The target was an MmcQ/YjbR family DNA-binding protein from Eubacteriales.

Target sequence: MTGRELTGLCLTWPDAYEDYPFGDEWAVLRHRGTHKIFAMVFEREGKLLMNLKCEPMQAEFWRKVHPQVTPGYHMNKTHWNTIDVNGGLEEETLRGMIDHSWELTAPRERRKSR

Starting nanobody, numbered sequentially along the chain: QVQLQESGGGLVQAGGSLRLSCTTSGFTLSNAFASWFRQAPGEEREFVGAIKWSTGITDYADSVKGRFTISRDNAKNTFYLQMNSLKTEDTAVYYCAALGLRRRSSPGRTFRLYWGQGTQVTVSS

A model of the two together, with the target as the first chain:
């Protein structure tokens, strides 16, 4: 998967748009209404990486069961993970992680059902 | 609605064996990662092993490889930890956990993490 393909995938979530506040090398995926970040896409050391928000205990679980998941690079490490996108992770798993991050960063009215 | 319940903990002599069970309800396991963790007093929670339900692929912590085995019974919504050649270092509270896709109130499916309450395993020398 390429960075463009990954960014395109993220844009399929409701109200998603891409932003480049740090230059072309870091794509930032945001909610249109609130502008909150739900994903960041970048390359480092030849790897395609993505930062995603995650509930703290679930984030810890992912890091222990998947070597492709590490504490968030340049993000709060309690709430964010970095994913090595091309490191052998299944697409269904990746989509579920993106959806989780999108839900956590969505406006409160979308989250209050729980 | 979603529940995980461990059973089978207890006191066992070093070198012995013990089998833990985790029964799940209110949860579809087809896309889940089912796993075991443990926590000794004064220590951080430690990964023991996991199974990808759909594929049966397992992974284990180095400290338990060759001694512990995870298996599943889809008909009973239950997964197991078979612990052999137990050592005093294996003494801990053992937790089952499941990470799986659930429908949420807004569009899409998302991962949810569920934990059991824990069962004590004590290995005496």
């Amino acid at each position: 998967m390429t960075g463009r393909e990954l960014t395109g995938l993220c844009l399929t979530w409701p109200d998603a748009y891409e932003d480049y506040p740090f230059g072309d090398e870091w794509a930032v995926l945001r909610h249109r209404g609130t502008h909150k970040i739900f994903a960041m896409v970048f390359e480092r050391e030849g790897k395609l990486l993505m930062n995603l928000k995650c509930e703290p205990m679930q984030a810890e679980f992912w890091r222990k069961v998947h070597p492709q998941v590490t504490p968030g690079y340049h993000m709060n490490k309690t709430h964010w993970n970095t994913i090595d996108v091309n490191g052998g992770l299944e697409e269904e798993t990746l989509r579920g992680m993106i959806d989780h991050s999108w839900e956590l960063t969505a406006p409160r009215e979308r989250r209050k059902s729980r | 609605q979603v529940q995980l319940q461990e059973s089978g903990g207890g006191l066992v002599q070093a070198g012995g064996s013990l089998r833990l069970s985790c029964t799940t309800s209110g949860f579809t396991l087809s896309n889940a990662f089912a796993s075991w963790f443990r926590q000794a007093p004064g220590e951080e929670r430690e990964f023991v092993g996991a199974i990808k339900w759909s594929t049966g692929i397992t992974d284990y912590a180095d400290s338990v490889k060759g001694r512990f085995t995870i298996s599943r019974d889809n008909a009973k919504n239950t997964f197991y930890l078979q612990m052999n050649s137990l050592k005093t270092e294996d003494t801990a509270v053992y937790y089952c956990a499941a990470l799986g896709l659930r429908r949420r109130s807004s569009p899409g499916r998302t991962f949810r993490l569920y934990w059991g309450q824990g069962t004590q395993v004590t290995v005496s020398s």

All structures and binding effects below are model predictions, and experiments might show something different.

## Mutant 1: S35->R

S35, in the binder's CDR1, lay against target F61. With arginine there, the design ranked far worse, and the starting design remained the parent sequence. The mutant could not be placed reliably on the target, perhaps because a long, charged side chain had no room beside the F61 ring.

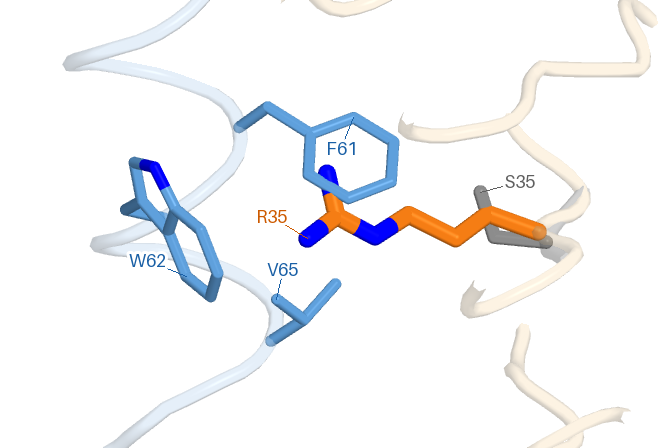
S35->R laid onto the parent's pose, with the old side chain in gray, the new one in orange and target F61, W62 and V65 in blue. Throughout, dashed lines are the polar contacts of just the one model drawn; a bond that most other predictions lack is treated as absent in the text.

## Mutant 2: F33->Y

Nearby in CDR1, F33 touched target F61, W62 and H66. Tyrosine was predicted to be beneficial, and this mutant became the parent sequence. Y33 kept those contacts, reached target V65 and hydrogen-bonded to H66, while binder L113 lost contact with target Q58. The hydroxyl probably helped by extending the ring and giving it a polar edge without sacrificing aromatic packing.

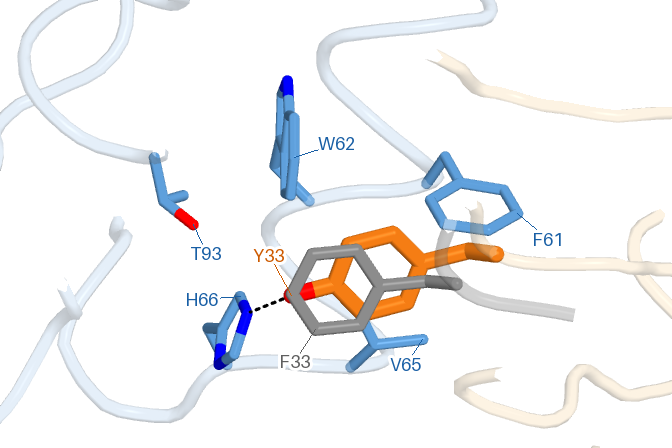
F33->Y with target F61, W62, V65, H66 and T93.

## Mutant 3: T110->S

The binder's CDR3 residue T110 rested on target D99 and hydrogen-bonded to both D99 and the backbone of target H100. Serine ranked about the same and was not kept. S110 bonded to D99 through its backbone and also formed a hydrogen bond with target E103, suggesting that one set of polar contacts had replaced another of similar value.

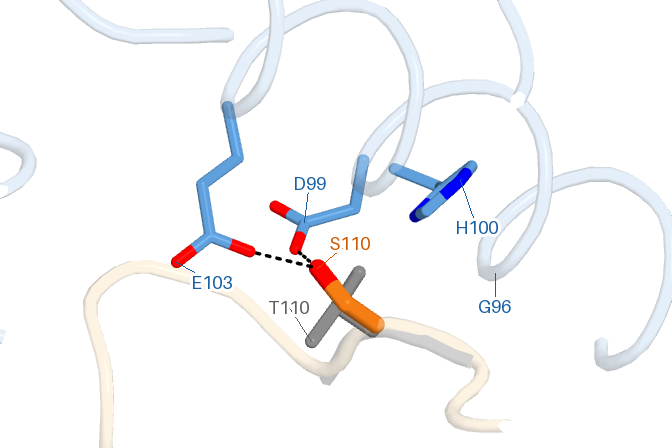
T110->S with target D99, H100 and E103.

## Mutant 4: R112->N

R112 in CDR3 formed a salt bridge with target E103. Replacing it with asparagine was predicted to be deleterious, so arginine stayed. N112 only grazed target Q58. The short, uncharged amide apparently gave up the salt bridge without reaching a useful alternative.

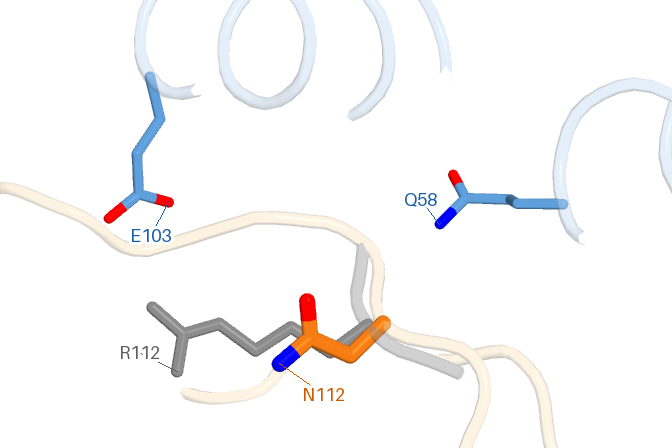
R112->N with target Q58 and E103.

## Mutant 5: F111->I

The ring of CDR3 residue F111 sat against target W62, T93 and G96, while its backbone hydrogen-bonded to target Q58 and H100. The isoleucine mutant ranked worse and was dropped. Its position on the target was uncertain. Isoleucine is also hydrophobic, but its smaller, branched shape may have failed to cover the surface that the flat ring had covered.

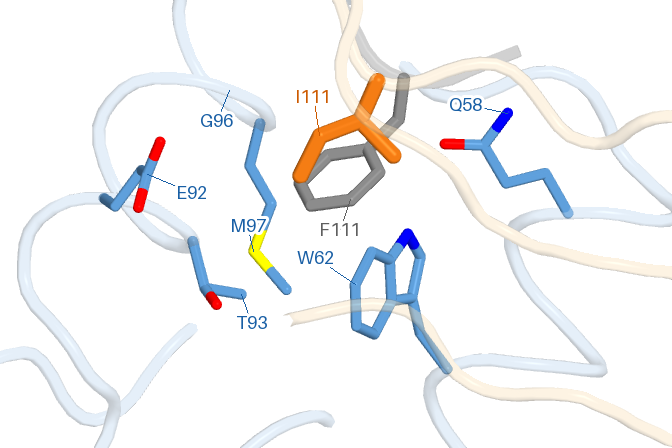
F111->I with target Q58, W62, T93 and G96.

## Mutant 6: R112->Y

Tyrosine next replaced binder R112, the salt-bridge partner of target E103. The predicted effect was neutral, and the parent sequence stood. Y112 leaned on target R114. Elsewhere, binder R104 gained a salt bridge to E103, binder L113 gained contacts with target Q58 and F61, and binder Y33 lost touch with target V65. The gains may have offset the losses, which would explain why a positive charge at 112 seemed dispensable.

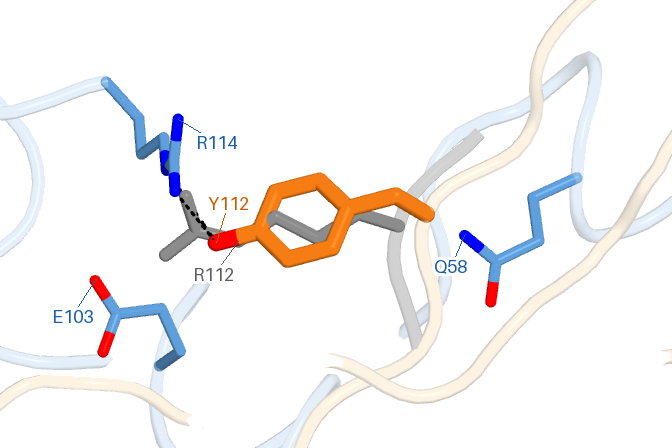
R112->Y with target Q58, E103 and R114.

## Mutant 7: T110->P

This substitution put proline in place of binder T110, which hydrogen-bonded to target D99 and the H100 backbone. It ranked worse and was set aside. No dependable model of the complex emerged. Proline lacks both a hydroxyl and a backbone NH, and it restricts the chain, so it may have disturbed hydrogen bonding or the shape of CDR3.

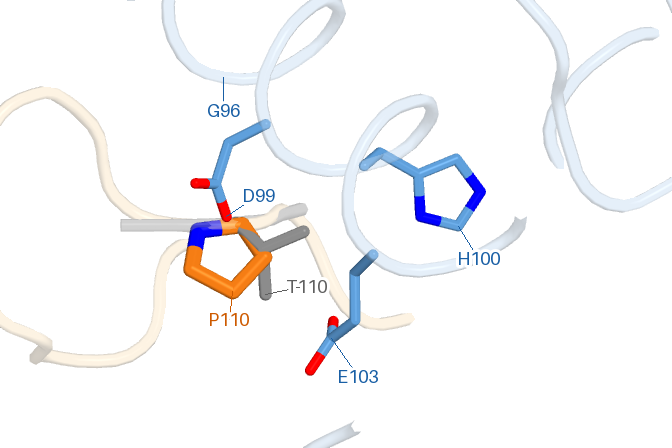
T110->P with target D99, H100 and E103.

## Mutant 8: Y33->W

Binder Y33 contacted target F61, W62, V65 and H66, with a hydrogen bond to the last. Tryptophan left the ranking essentially unchanged, so tyrosine was retained. W33 touched only F61 and V65, and binder P107 lost contact with target W13. The broader ring may have compensated for having fewer partners, which suggested that the H66 hydrogen bond was not essential.

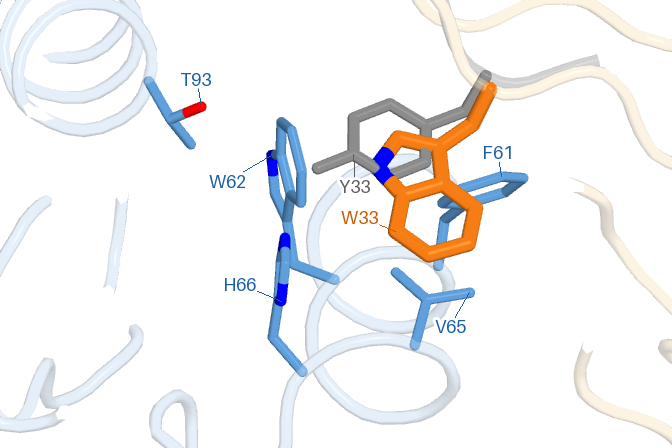
Y33->W with target F61, W62, V65 and H66.

## Mutant 9: F111->Y

Tyrosine added a hydroxyl to the binder's F111 ring, which lay on target W62, T93 and G96. This was predicted to be neutral and was not carried forward. Y111 preserved the packing and backbone bonds and added a hydrogen bond to T93, while binder P107 met target W102. A hydroxyl must shed water to enter an interface, and the new bond may only have repaid that cost.

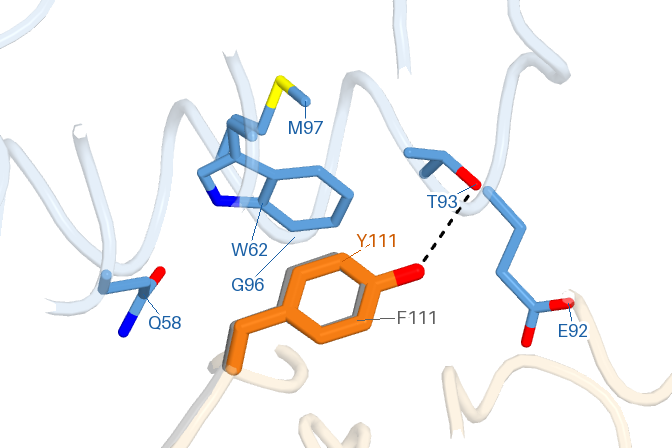
F111->Y with target Q58, W62, T93 and G96.

## Mutant 10: F111->W

The same binder ring, against target W62, T93 and G96, was then enlarged to tryptophan. The mutant ranked far better and became the parent sequence. W111 kept that packing and the backbone bonds to target Q58 and H100, reached target M97 and hydrogen-bonded to the T93 backbone. Binder S105 also picked up a contact with target R114.

Glycine has no side chain, so G96 probably left a hollow on the target helix. The indole seemed to fill it more completely than either single ring, while offering its NH to a backbone carbonyl.

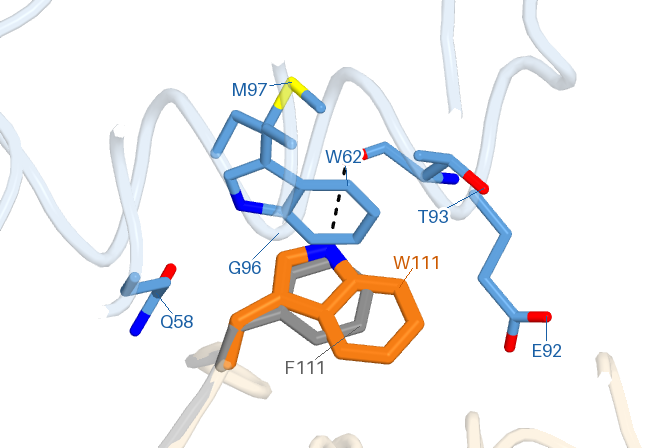
F111->W with target W62, T93, G96 and M97.

## Mutant 11: L113->V

In the new parent sequence, CDR3 residue L113 touched target M57. Shortening it to valine was predicted to be strongly deleterious, and leucine stayed. V113 contacted target Q58 instead. Losing the hydrophobic contact with methionine was a plausible cause, though valine's branching close to the backbone may also have strained the loop.

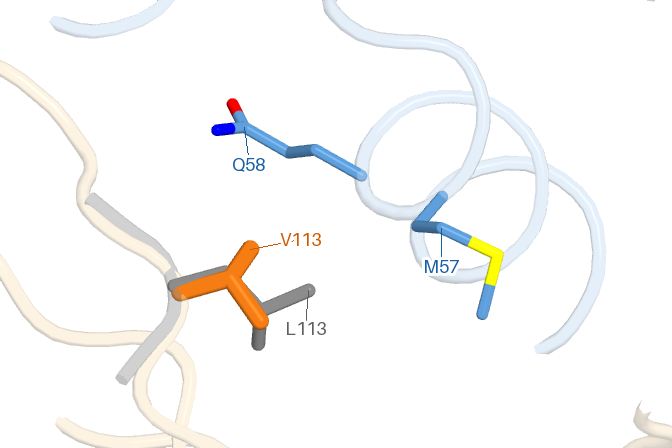
L113->V with target M57 and Q58.

## Mutant 12: R112->K

Lysine preserved the positive charge that binder R112 presented to target E103. The mutant ranked level with the parent sequence and was not adopted. K112 lay against target R114, displacing or coinciding with the loss of binder S105's contact there, and binder R102 formed a salt bridge with E103. As with tyrosine, a long side chain found another contact while a different arginine engaged E103, which may explain why both fared better than asparagine.

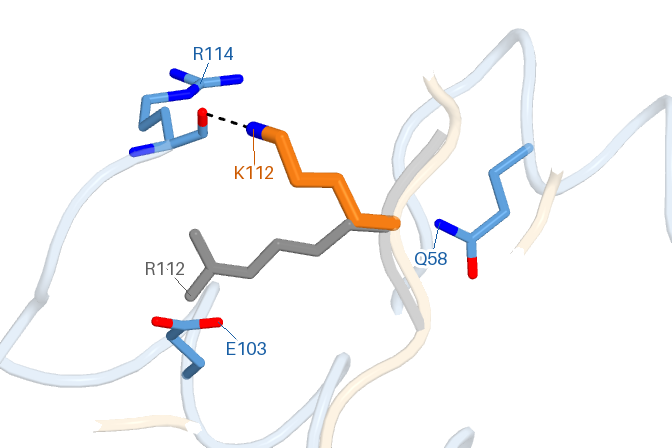
R112->K with target Q58, E103 and R114.

## Mutant 13: W111->K

Binder W111 nestled among target W62, T93, G96 and M97. Lysine in its place ranked far worse and was discarded. No bound arrangement could be modelled with confidence. A slender, charged chain would probably lose the ring's broad packing and be costly to bury in this uncharged site.

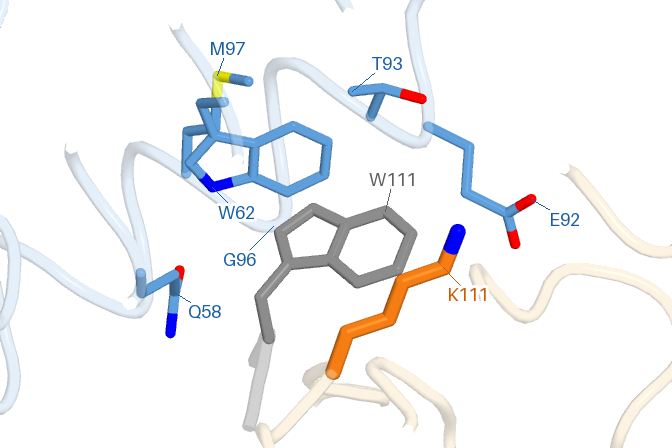
W111->K laid onto the parent's pose, with target W62, T93, G96 and M97.

## Mutant 14: L101->Y

L101 in CDR3 rested against target E92. The tyrosine substitution was predicted to be strongly deleterious, so the parent sequence was kept. Y101 hardly met E92, binder R104 lost its packing against target W102 and E103, and binder S105 parted from target R114. These wider losses suggested that the bulky ring had shifted the loop.

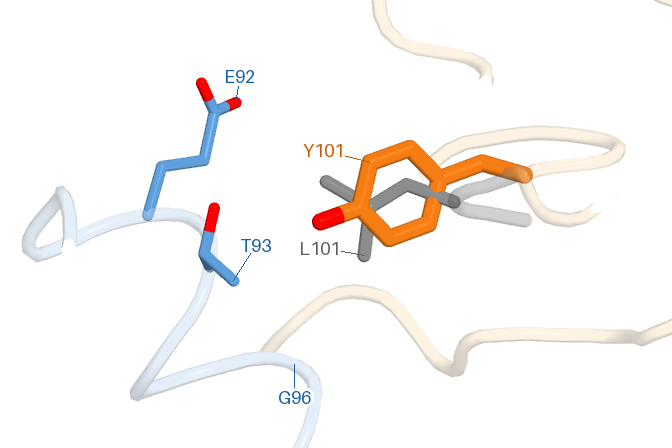
L101->Y with target E92, T93 and G96.

## Mutant 15: G100->A

The binder's G100, also in CDR3, had no persistent contact with the target. Alanine ranked better and entered the parent sequence. A100 made no lasting contact either, and binder S105 lost its contact with target R114, so the contacts did not explain the gain. Alanine allows fewer backbone conformations than glycine and may have steadied the loop.

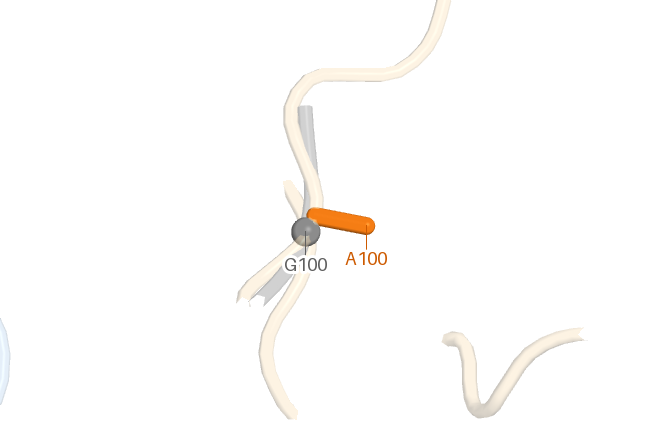
G100->A, with no target residue close enough to be drawn.

## Mutant 16: T110->N

Binder T110 now touched target D99 and hydrogen-bonded to the backbone of target H100. With asparagine the design ranked worse, and threonine was retained. N110 lay against H100 and hydrogen-bonded to it and to target E103, but no longer touched D99. Taken with serine and proline, this suggested that a small hydroxyl-bearing residue in contact with D99 suited the position best.

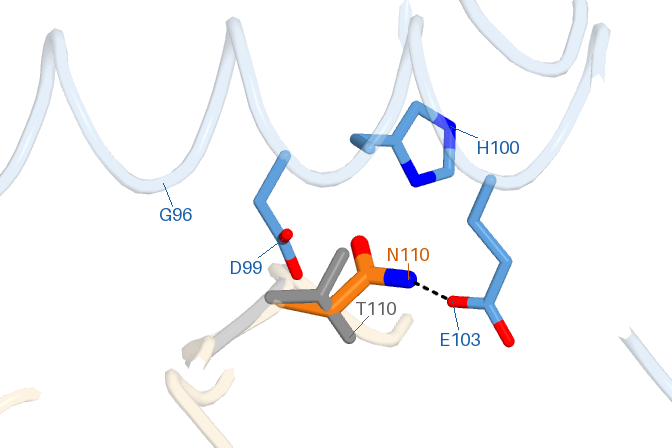
T110->N with target D99, H100 and E103.

## The final design and what the predictions favored

The best design was mutant 15, carrying F33->Y + G100->A + F111->W. It ranked far better than the start, and its interface was predicted with confidence.

Final sequence: QVQLQESGGGLVQAGGSLRLSCTTSGFTLSNAYASWFRQAPGEEREFVGAIKWSTGITDYADSVKGRFTISRDNAKNTFYLQMNSLKTEDTAVYYCAALALRRRSSPGRTWRLYWGQGTQVTVSS

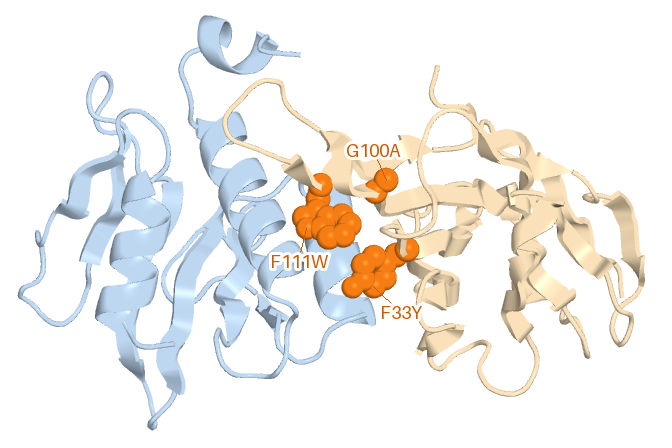
The final complex, with the target in pale blue, the binder in pale orange and the side chains that differ from the start as orange spheres.

The predictions favored a large aromatic residue at binder position 111, ideally tryptophan, against target W62, T93, G96 and M97. They also favored tyrosine at 33, or about equally tryptophan, against target F61 and V65. Around these, the binder did best with a small serine at 35 and leucines at 101 and 113, although only one alternative was tried for each. Binder F37, L99 and W115 added hydrophobic packing around target M57 and F61 but were never varied.

Near the target's acidic D99 and E103, the predictions favored threonine or serine at binder position 110 and a long side chain, not necessarily charged, at 112. Alanine was preferred to glycine at binder position 100 despite making no steady contact. The substitutions to avoid were arginine at 35, tyrosine at 101, lysine at 111 and valine at 113, followed by proline or asparagine at 110, isoleucine at 111 and asparagine at 112.